Nanobody replacements at a helical surface of an acyl-CoA dehydrogenase

The nanobody covered a largely helical surface of an acyl-CoA dehydrogenase from the Terrabacteria group, where a tryptophan and a leucine lay beside a patch of methionine, isoleucine and polar side chains. All structures were modeled rather than measured, so every effect on binding should be read as a prediction.

Target sequence: MPAPEQPSFERDVRPLFRELDVDSMSWLLDLTQRDQVAEHADSIVTQLEIGSMPCDGSWDEEQVALFRQWVAAGCPE

Starting nanobody: QVQLQESGGGLVQAGGSLRLSCAASGRIDSDSFMGWFRQAPGKEREFVATISLKNGKSYYTDSVKGRFTISRDNAKNTVYLQMNSLKPDDTAVYYCAASLLIPFNAPSEGQWSYWGQGTQVTVSS

Structure prediction before any mutation:
Amino acid sequence: MPAPEQPSFERDVRPLFRELDVDSMSWLLDLTQRDQVAEHADSIVTQLEIGSMPCDGSWDEEQVALFRQWVAAGCPE
Amino acid sequence: QVQLQESGGGLVQAGGSLRLSCAASGRIDSDSFMGWFRQAPGKEREFVATISLKNGKSYYTDSVKGRFTISRDNAKNTVYLQMNSLKPDDTAVYYCAASLLIPFNAPSEGQWSYWGQGTQVTVSS
Repeated sequence: MPAPEQPSFERDVRPLFRELDVDSMSWLLDLTQRDQVAEHADSIVTQLEIGSMPCDGSWDEEQVALFRQWVAAGCPE
Repeated sequence: QVQLQESGGGLVQAGGSLRLSCAASGRIDSDSFMGWFRQAPGKEREFVATISLKNGKSYYTDSVKGRFTISRDNAKNTVYLQMNSLKPDDTAVYYCAASLLIPFNAPSEGQWSYWGQGTQVTVSS
């Protein structure tokens, strides 16, 4: 299979969330679970685009674009 | 915008209870978050609690766990902070805050875009 033109949560999105990110959000959602991330996808996209998530600014343009592509594809597994 | 109006503050003896309310108006919906911060004299403003308006999940700072309860009434766009077993150390101005987005670092003031004017809570010994 060629490089993933169809984004995957497990392969492409889940690795973008660090253990610290997962721990800090666990009161609200489990960032390791596709359905929970998908439920909040619009808010996450907005936060990534304005640079307020994560607060240390660690996502670059390519990572944000990948997350957006995953959302646009219907949040596949 | 969002406008926030706190109420319910006052003077109470140690061990007593108070219930704060925060009514929200404007462009707030069930995808939004509301919370409470407080500022004691001479100290920085600190996080108290937050709640998801969508599903009611809540998060508390350690010093209030088991004593304070945050709750919501989405029909009224209002959140409440029930404060039990109050201590003199709880004396502060309590501020309601709101975010239209997930507050990924809820204790950080910068995660919250809208703030009320504050309501004084004074706990006497």

Numbering is sequential along each chain and follows no antibody scheme. At the start, binder Phe33 in CDR1 and Thr50, Lys57 and Tyr59 in CDR2 gathered around target Trp27 and Leu28, while binder Lys54 formed a salt bridge with target Glu39. From CDR3, Leu101, Ile102 and Phe104 covered the area around target Met25, Ser43 and Gln47. Each variant was built on and compared with the template, the best design up to that point. Below, residues belong to the binder unless marked as the target's.

Variant 1 combined Asn55 to Asp, Ser58 to Thr, Leu101 to Tyr and Phe104 to Ala, and was predicted to be beneficial. Phe104 had touched target Met25, Ile44, Gln47 and Met53. Alanine kept only the last, but Ile102 now reached target Ile44, and Lys57 reached target Trp27. The other replacements left their contacts unchanged. Removing the ring may have let CDR3 settle more closely, although no replacement was isolated. All four entered the template.

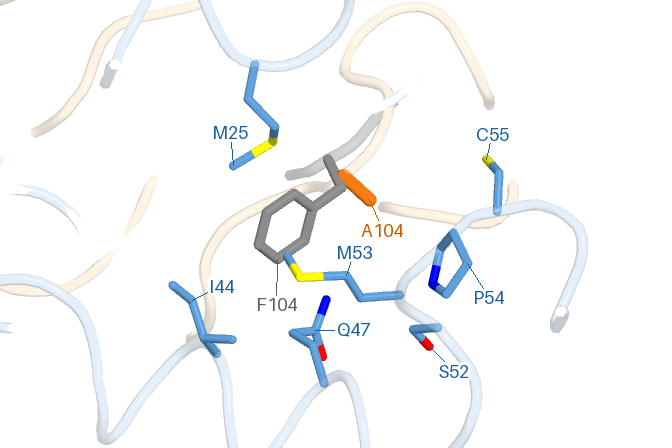
Phe104 to Ala near target Met25, Ile44, Gln47 and Met53, with the old side chain gray, the new one orange and target residues blue. The close-ups each come from a single predicted structure, whose polar contacts are dashed; the description keeps to bonds found in a majority of the models.

Variant 2, Asp55 to Ile with Tyr59 to Phe in CDR2, was expected to reduce affinity sharply. Ile55 lay more fully against target Leu28 and Phe59 stayed on target Trp27, but Ile102 lost target Ile44. The added hydrophobic contact apparently could not offset the loss of that packing, the charge or the tyrosine hydroxyl.

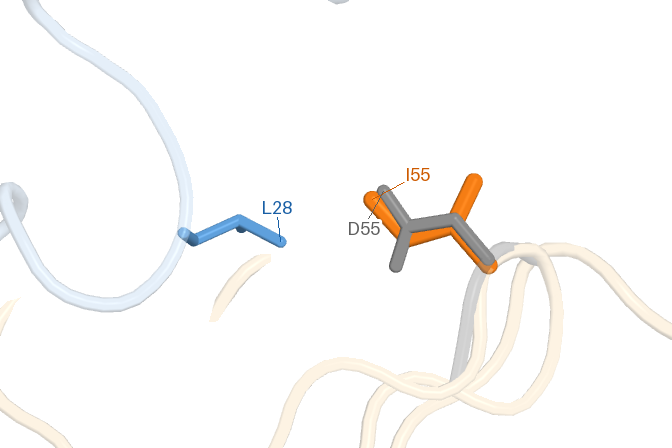
Asp55 to Ile beside target Leu28.

Variant 3 changed Leu100 to Asp, Tyr101 to Leu, Gly110 to Asn and Gln111 to Glu in CDR3, a set predicted to be strongly deleterious. Gln111 had hydrogen-bonded to the backbone of target Ser52, and glutamate, which has no side-chain donor, did not. Position 101 also lost target Thr46, and Ile102 lost target Ile44. Positions 100 and 110 had no lasting contact before or after.

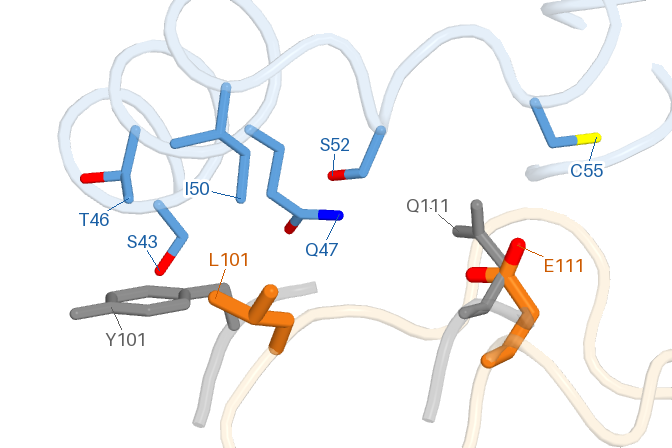
Tyr101 to Leu and Gln111 to Glu with target Thr46, Gln47, Ser52 and Cys55.

In variant 4, Ser52 to Ala, Tyr101 to Asn, Pro103 to Leu and Ala104 to Leu were together expected to reduce affinity. Leu104 met target Gln47 and Leu48 instead of Met53, and Asn105 left target Cys55. New hydrogen bonds from Asn101 and Gln111 to target Gln47 did not compensate, perhaps because removing the proline and enlarging its neighbor disturbed the loop.

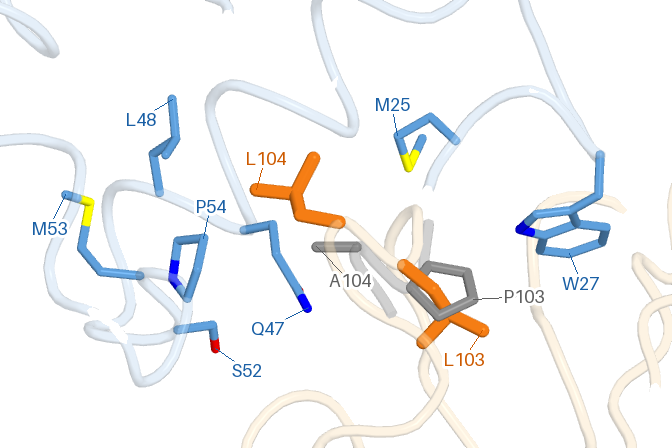
Ala104 to Leu and Pro103 to Leu near target Met25, Gln47, Leu48 and Met53.

Variant 5 carried Lys57 to Arg, Tyr101 to Leu, Ala104 to Phe and Ala106 to Pro, and was predicted to be highly deleterious. Phe104 recovered its original contacts, and Pro106 pressed against target Trp27 while Arg57 let go of it. Ile102, Asn105 and Gln111 lost their links to target Ile44, Cys55 and Ser52, respectively. Local gains in packing seemed to come at the expense of the rest of CDR3.

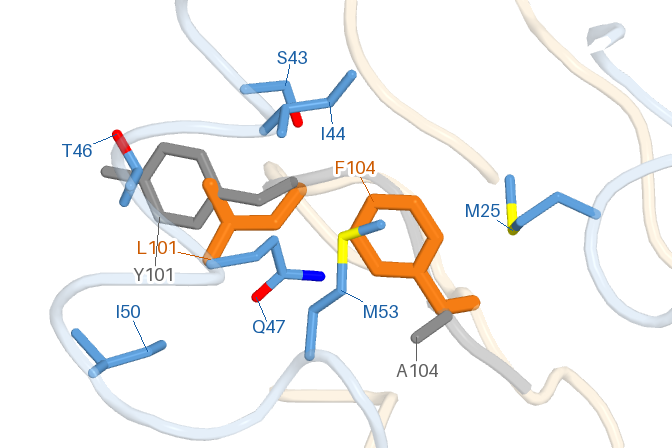
Ala104 to Phe and Tyr101 to Leu with target Met25, Ile44, Thr46, Gln47 and Met53.

For variant 6, Tyr101 to Phe with Ala104 to Pro, a large reduction in affinity was expected. The complex could not be modeled reliably, so contacts offered no explanation. A second proline directly after Pro103 may have restricted the backbone too much.

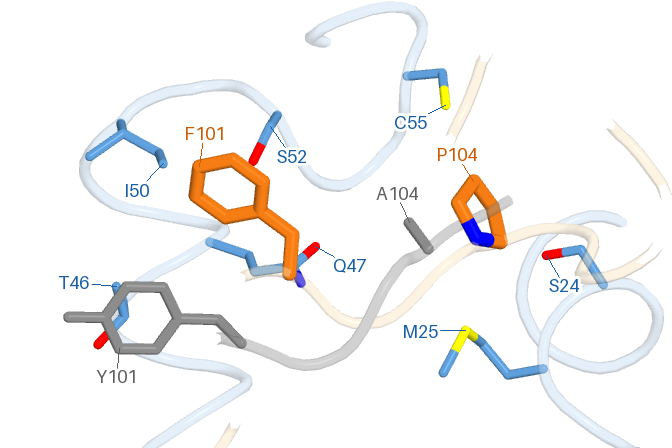
Ala104 to Pro and Tyr101 to Phe near target Met25, Thr46 and Gln47.

Variant 7, Pro107 to Glu alone, was expected to enhance affinity and became the template. Neither residue at this CDR3 position touched the target consistently, and Asn105 lost target Cys55, so the contacts did not explain the gain. A freer backbone or a more favorable surface charge may have contributed.

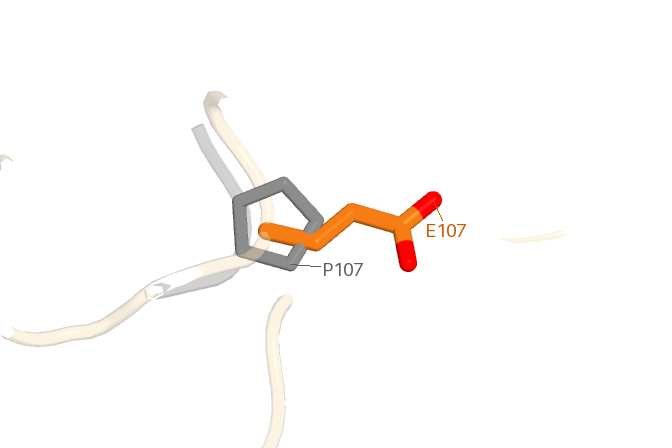
Pro107 to Glu, with no target residue close enough to be drawn.

Ala106 to Leu, variant 8, was predicted to be strongly deleterious. Alanine had only grazed target Trp27, whereas leucine rested against it. Although Lys54 gained contact with target Glu39, Lys57 lost the tryptophan, Ile102 lost target Ile44, and Gln111 lost its bond to the backbone of target Ser52. The larger side chain probably acted as a wedge.

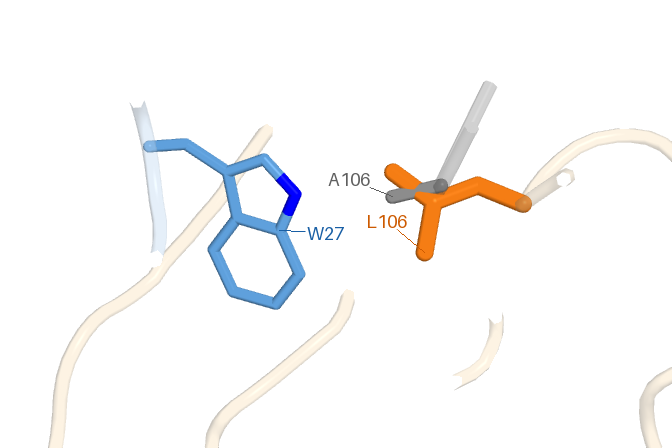
Ala106 to Leu beside target Trp27.

Variant 9, Ala106 to Met, was expected to reduce affinity greatly. Methionine also leaned on target Trp27 and cost the same interactions, despite a salt bridge from Lys54 to target Glu39 and a different hydrogen bond from Gln111 to target Ser52. Even a flexible side chain appeared too bulky here.

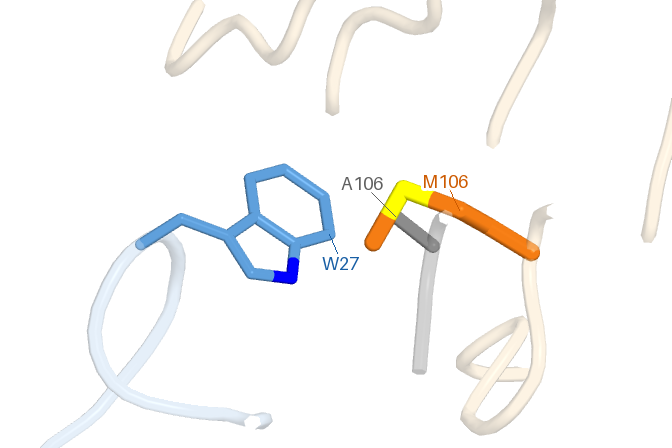
Ala106 to Met beside target Trp27.

Variant 10 paired Thr50 to Ala with Tyr101 to Leu and was predicted to be beneficial. Ala50 still met target Trp27, and Leu101 still covered target Thr46 and Gln47. Nearby, Pro103 gained target Leu28 while Phe33 lost target Trp27, suggesting a small repacking around those two residues. Neither replacement could be credited alone, and both passed into the template.

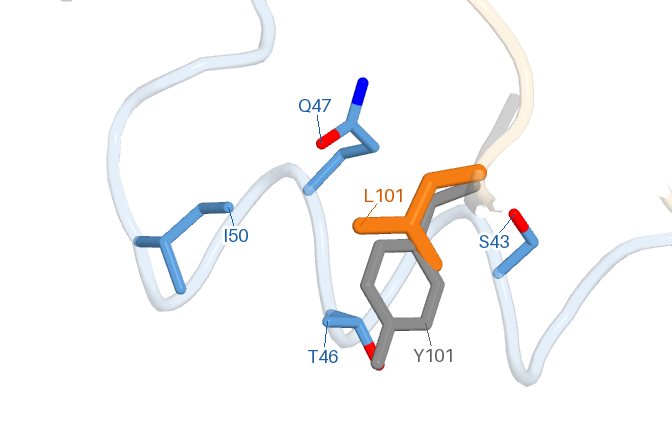
Tyr101 to Leu with target Ser43, Thr46, Gln47 and Ile50.

Variant 11, Phe33 to Tyr with Gly110 to Ser, was predicted to be neutral. Either ring lay against target Leu28, and position 110 still made no stable contact. The template was kept.

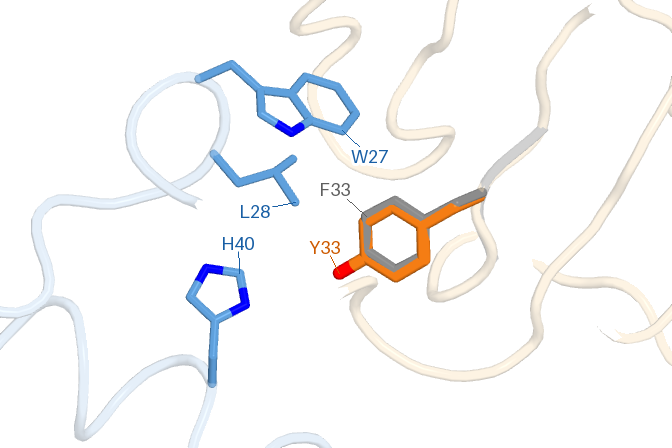
Phe33 to Tyr near target Trp27, Leu28 and His40.

In variant 12, Ala50 to Pro and Ile102 to Leu were expected to reduce affinity. Pro50 stayed on target Trp27. Leu102 kept the backbone hydrogen bonds to target Ser43 and Gln47 and most of the packing, but missed target Ile44, while Pro103 lost target Leu28. Isoleucine's branching may fit this hollow better, though the new proline could share the blame.

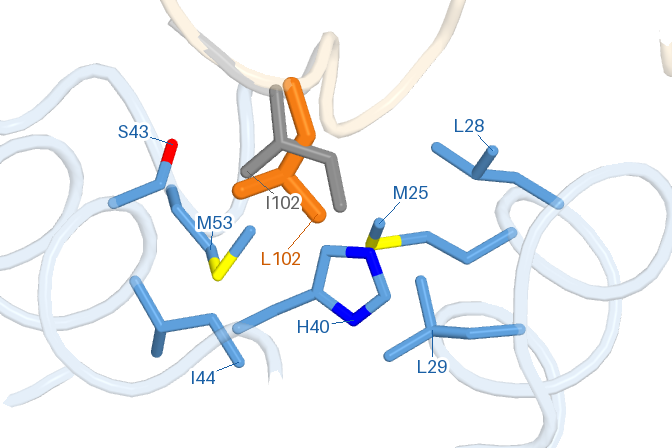
Ile102 to Leu among target Met25, Leu28, His40, Ser43 and Ile44.

Variant 13 tested Phe33 to Tyr by itself, and predicted affinity was essentially unchanged. Contact with target Leu28 persisted, so the hydroxyl seemed tolerated without adding anything. Phe33 stayed in the template.

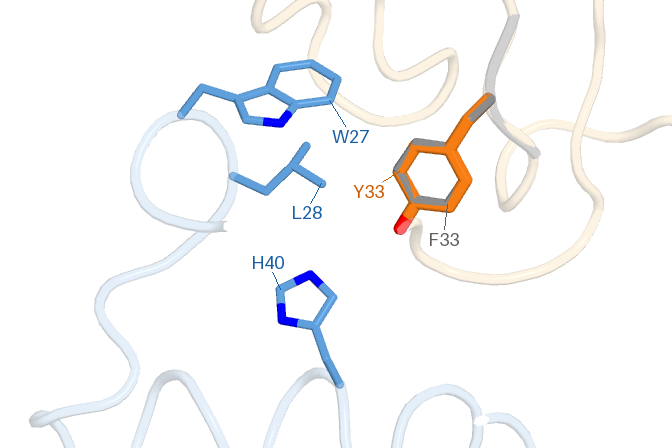
Phe33 to Tyr with target Trp27, Leu28 and His40.

Variant 14 brought together Ile51 to Tyr, Lys57 to Ile, Thr58 to Phe and Ala104 to Tyr, and was predicted to be severely deleterious. Tyr104 spread widely and hydrogen-bonded to target Asp21, while Phe33 and Pro103 gained target Trp27. However, Ile57 lacked the lysine's bond to the backbone of target Leu28, and Ile102 lost both target Ile44 and its bond to target Ser43. The new contacts apparently displaced more valuable ones.

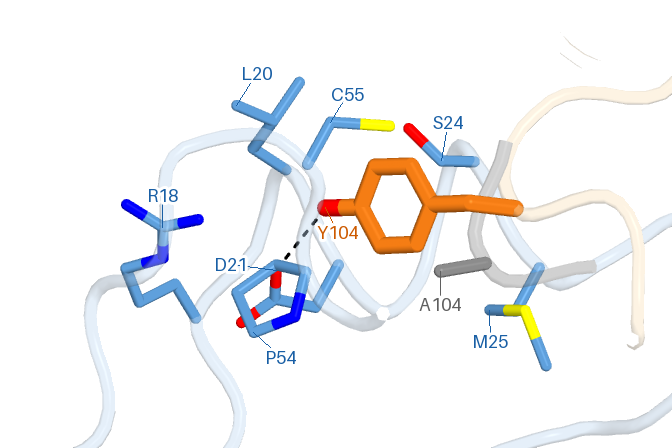
Ala104 to Tyr near target Asp21, Ser24, Met25, Pro54 and Cys55.

With Ala104 to Phe and Gln111 to Ser, variant 15 was expected to reduce affinity steeply. The ring added target Met25, Ile44, Gln47 and Pro54 to alanine's contact, but the short serine reached neither target Ser52 nor Cys55. Bulk at 104, loss of the glutamine, or both could have been responsible.

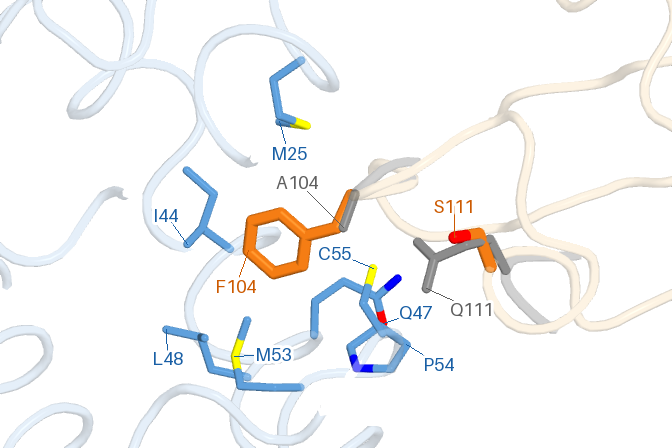
Ala104 to Phe and Gln111 to Ser with target Met25, Ile44, Gln47, Met53 and Cys55.

Variant 16, Lys57 to Val alone, was predicted to be deleterious. Valine kept target Trp27 but gave up both the packing and the backbone hydrogen bond at target Leu28. Elsewhere, Asn105 regained target Cys55 and Ile102 lost target Ile44. Lysine probably suited this site because its long hydrocarbon stem could lie along nonpolar residues while its amine reached the backbone.

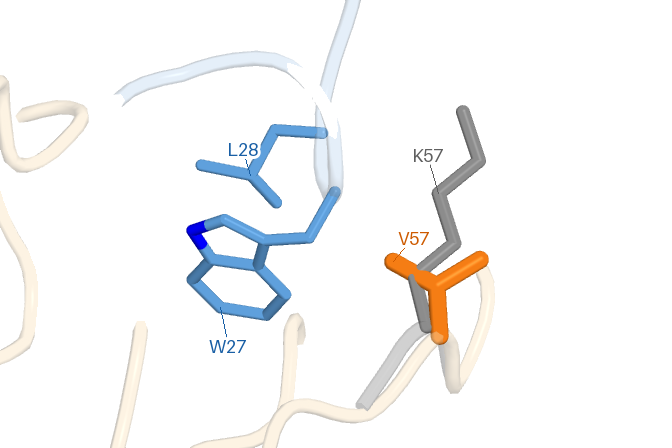
Lys57 to Val beside target Trp27 and Leu28.

Variant 17 comprised Ile51 to Phe, Tyr59 to Phe, Ala104 to Tyr and Ser108 to Pro, and a large loss of affinity was expected. Tyr104 again bonded to target Asp21, but CDR2 contacts shifted. Ala50 left target Trp27, Lys57 lost its bond to target Leu28, and Asp55 came near the like charge of target Glu39. These changes seemed to outweigh new contacts from Phe47, Lys54 and Phe59.

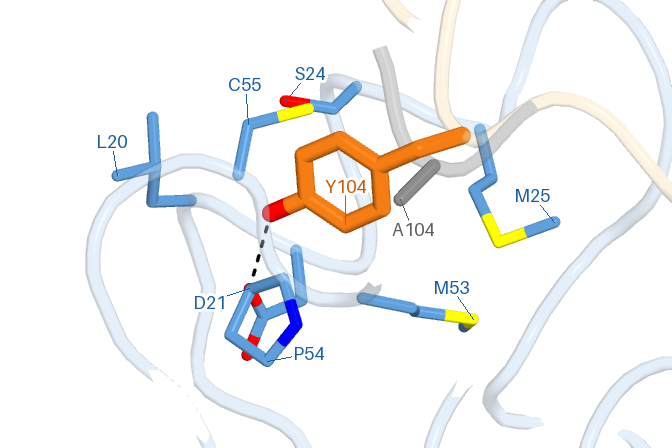
Ala104 to Tyr with target Asp21, Ser24, Met25 and Met53.

Ala50 to Thr, Thr58 to Ser, Ala104 to Phe and Gln111 to Met made up variant 18, predicted to be strongly deleterious. Methionine could not reproduce the hydrogen bond to target Ser52, and Phe104 met target Met25, Ile44 and Gln47 but not Met53. Phe33 regained target Trp27, yet Pro103, Asn105 and Ala106 all lost packing, which suggested a poorly seated CDR3.

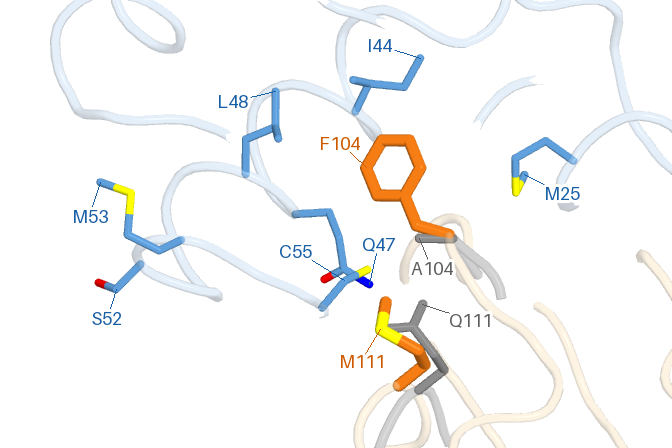
Ala104 to Phe and Gln111 to Met near target Met25, Ile44, Gln47 and Ser52.

Variant 19 introduced Lys57 to Leu, Tyr59 to Ile, Ile102 to Glu and Gln111 to Ile, and was expected to reduce affinity drastically. No dependable binding geometry emerged. Plausibly, a charge was costly in the largely nonpolar site of Ile102, especially with the side-chain hydrogen bonds at 57 and 111 removed.

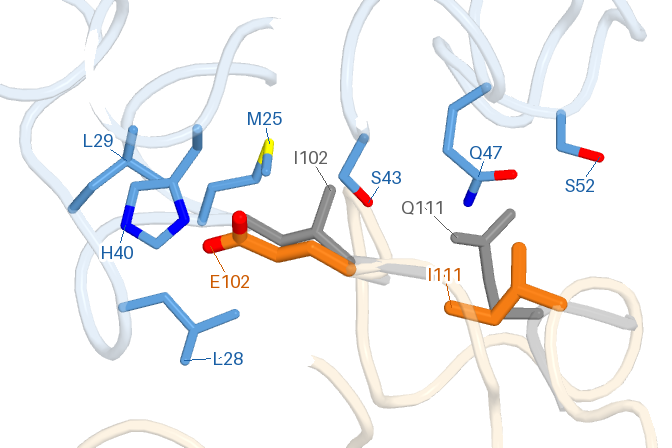
Ile102 to Glu and Gln111 to Ile, laid onto the template's pose, with target Met25, Leu28, His40 and Ser52.

The best design was variant 10, predicted to bind far better than the starting nanobody and modeled with a confident interface. It carried Thr50 to Ala, Asn55 to Asp, Ser58 to Thr, Phe104 to Ala and Pro107 to Glu, with position 101 back at leucine.

Final nanobody: QVQLQESGGGLVQAGGSLRLSCAASGRIDSDSFMGWFRQAPGKEREFVAAISLKDGKTYYTDSVKGRFTISRDNAKNTVYLQMNSLKPDDTAVYYCAASLLIPANAESEGQWSYWGQGTQVTVSS

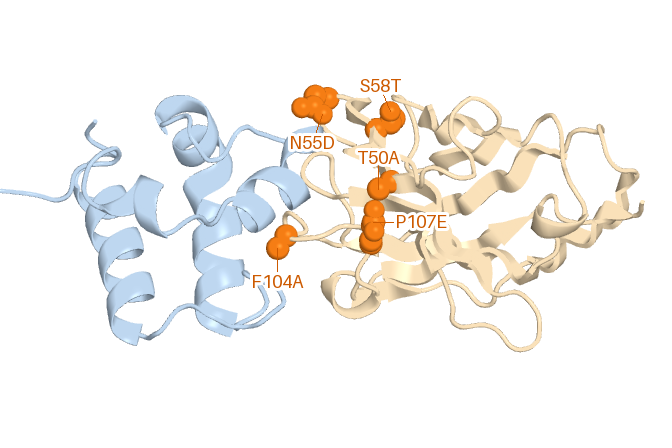
The final complex, with the target pale blue, the binder pale orange and side chains that differ from the start as orange spheres.

Overall, the predictions favored an interface centered on Ile102, with its side chain among target Met25, Leu28, His40 and Ile44 and its backbone bonded to target Ser43 and Gln47. They favored long hydrogen-bond donors, Lys57 and Gln111, for the target backbone at Leu28 and Ser52. Ala50 and Tyr59 accompanied the best fit around target Trp27, as did Leu101 over target Thr46 and Gln47, though none was tested alone. Position 33 accepted phenylalanine or tyrosine, and glutamate was preferred to proline at 107. The predictions argued against shortening Lys57, enlarging Ala106 and, on evidence from combined replacements only, enlarging Ala104 or replacing Gln111. Extra packing was never predicted to help when Ile102 lost its contact with target Ile44.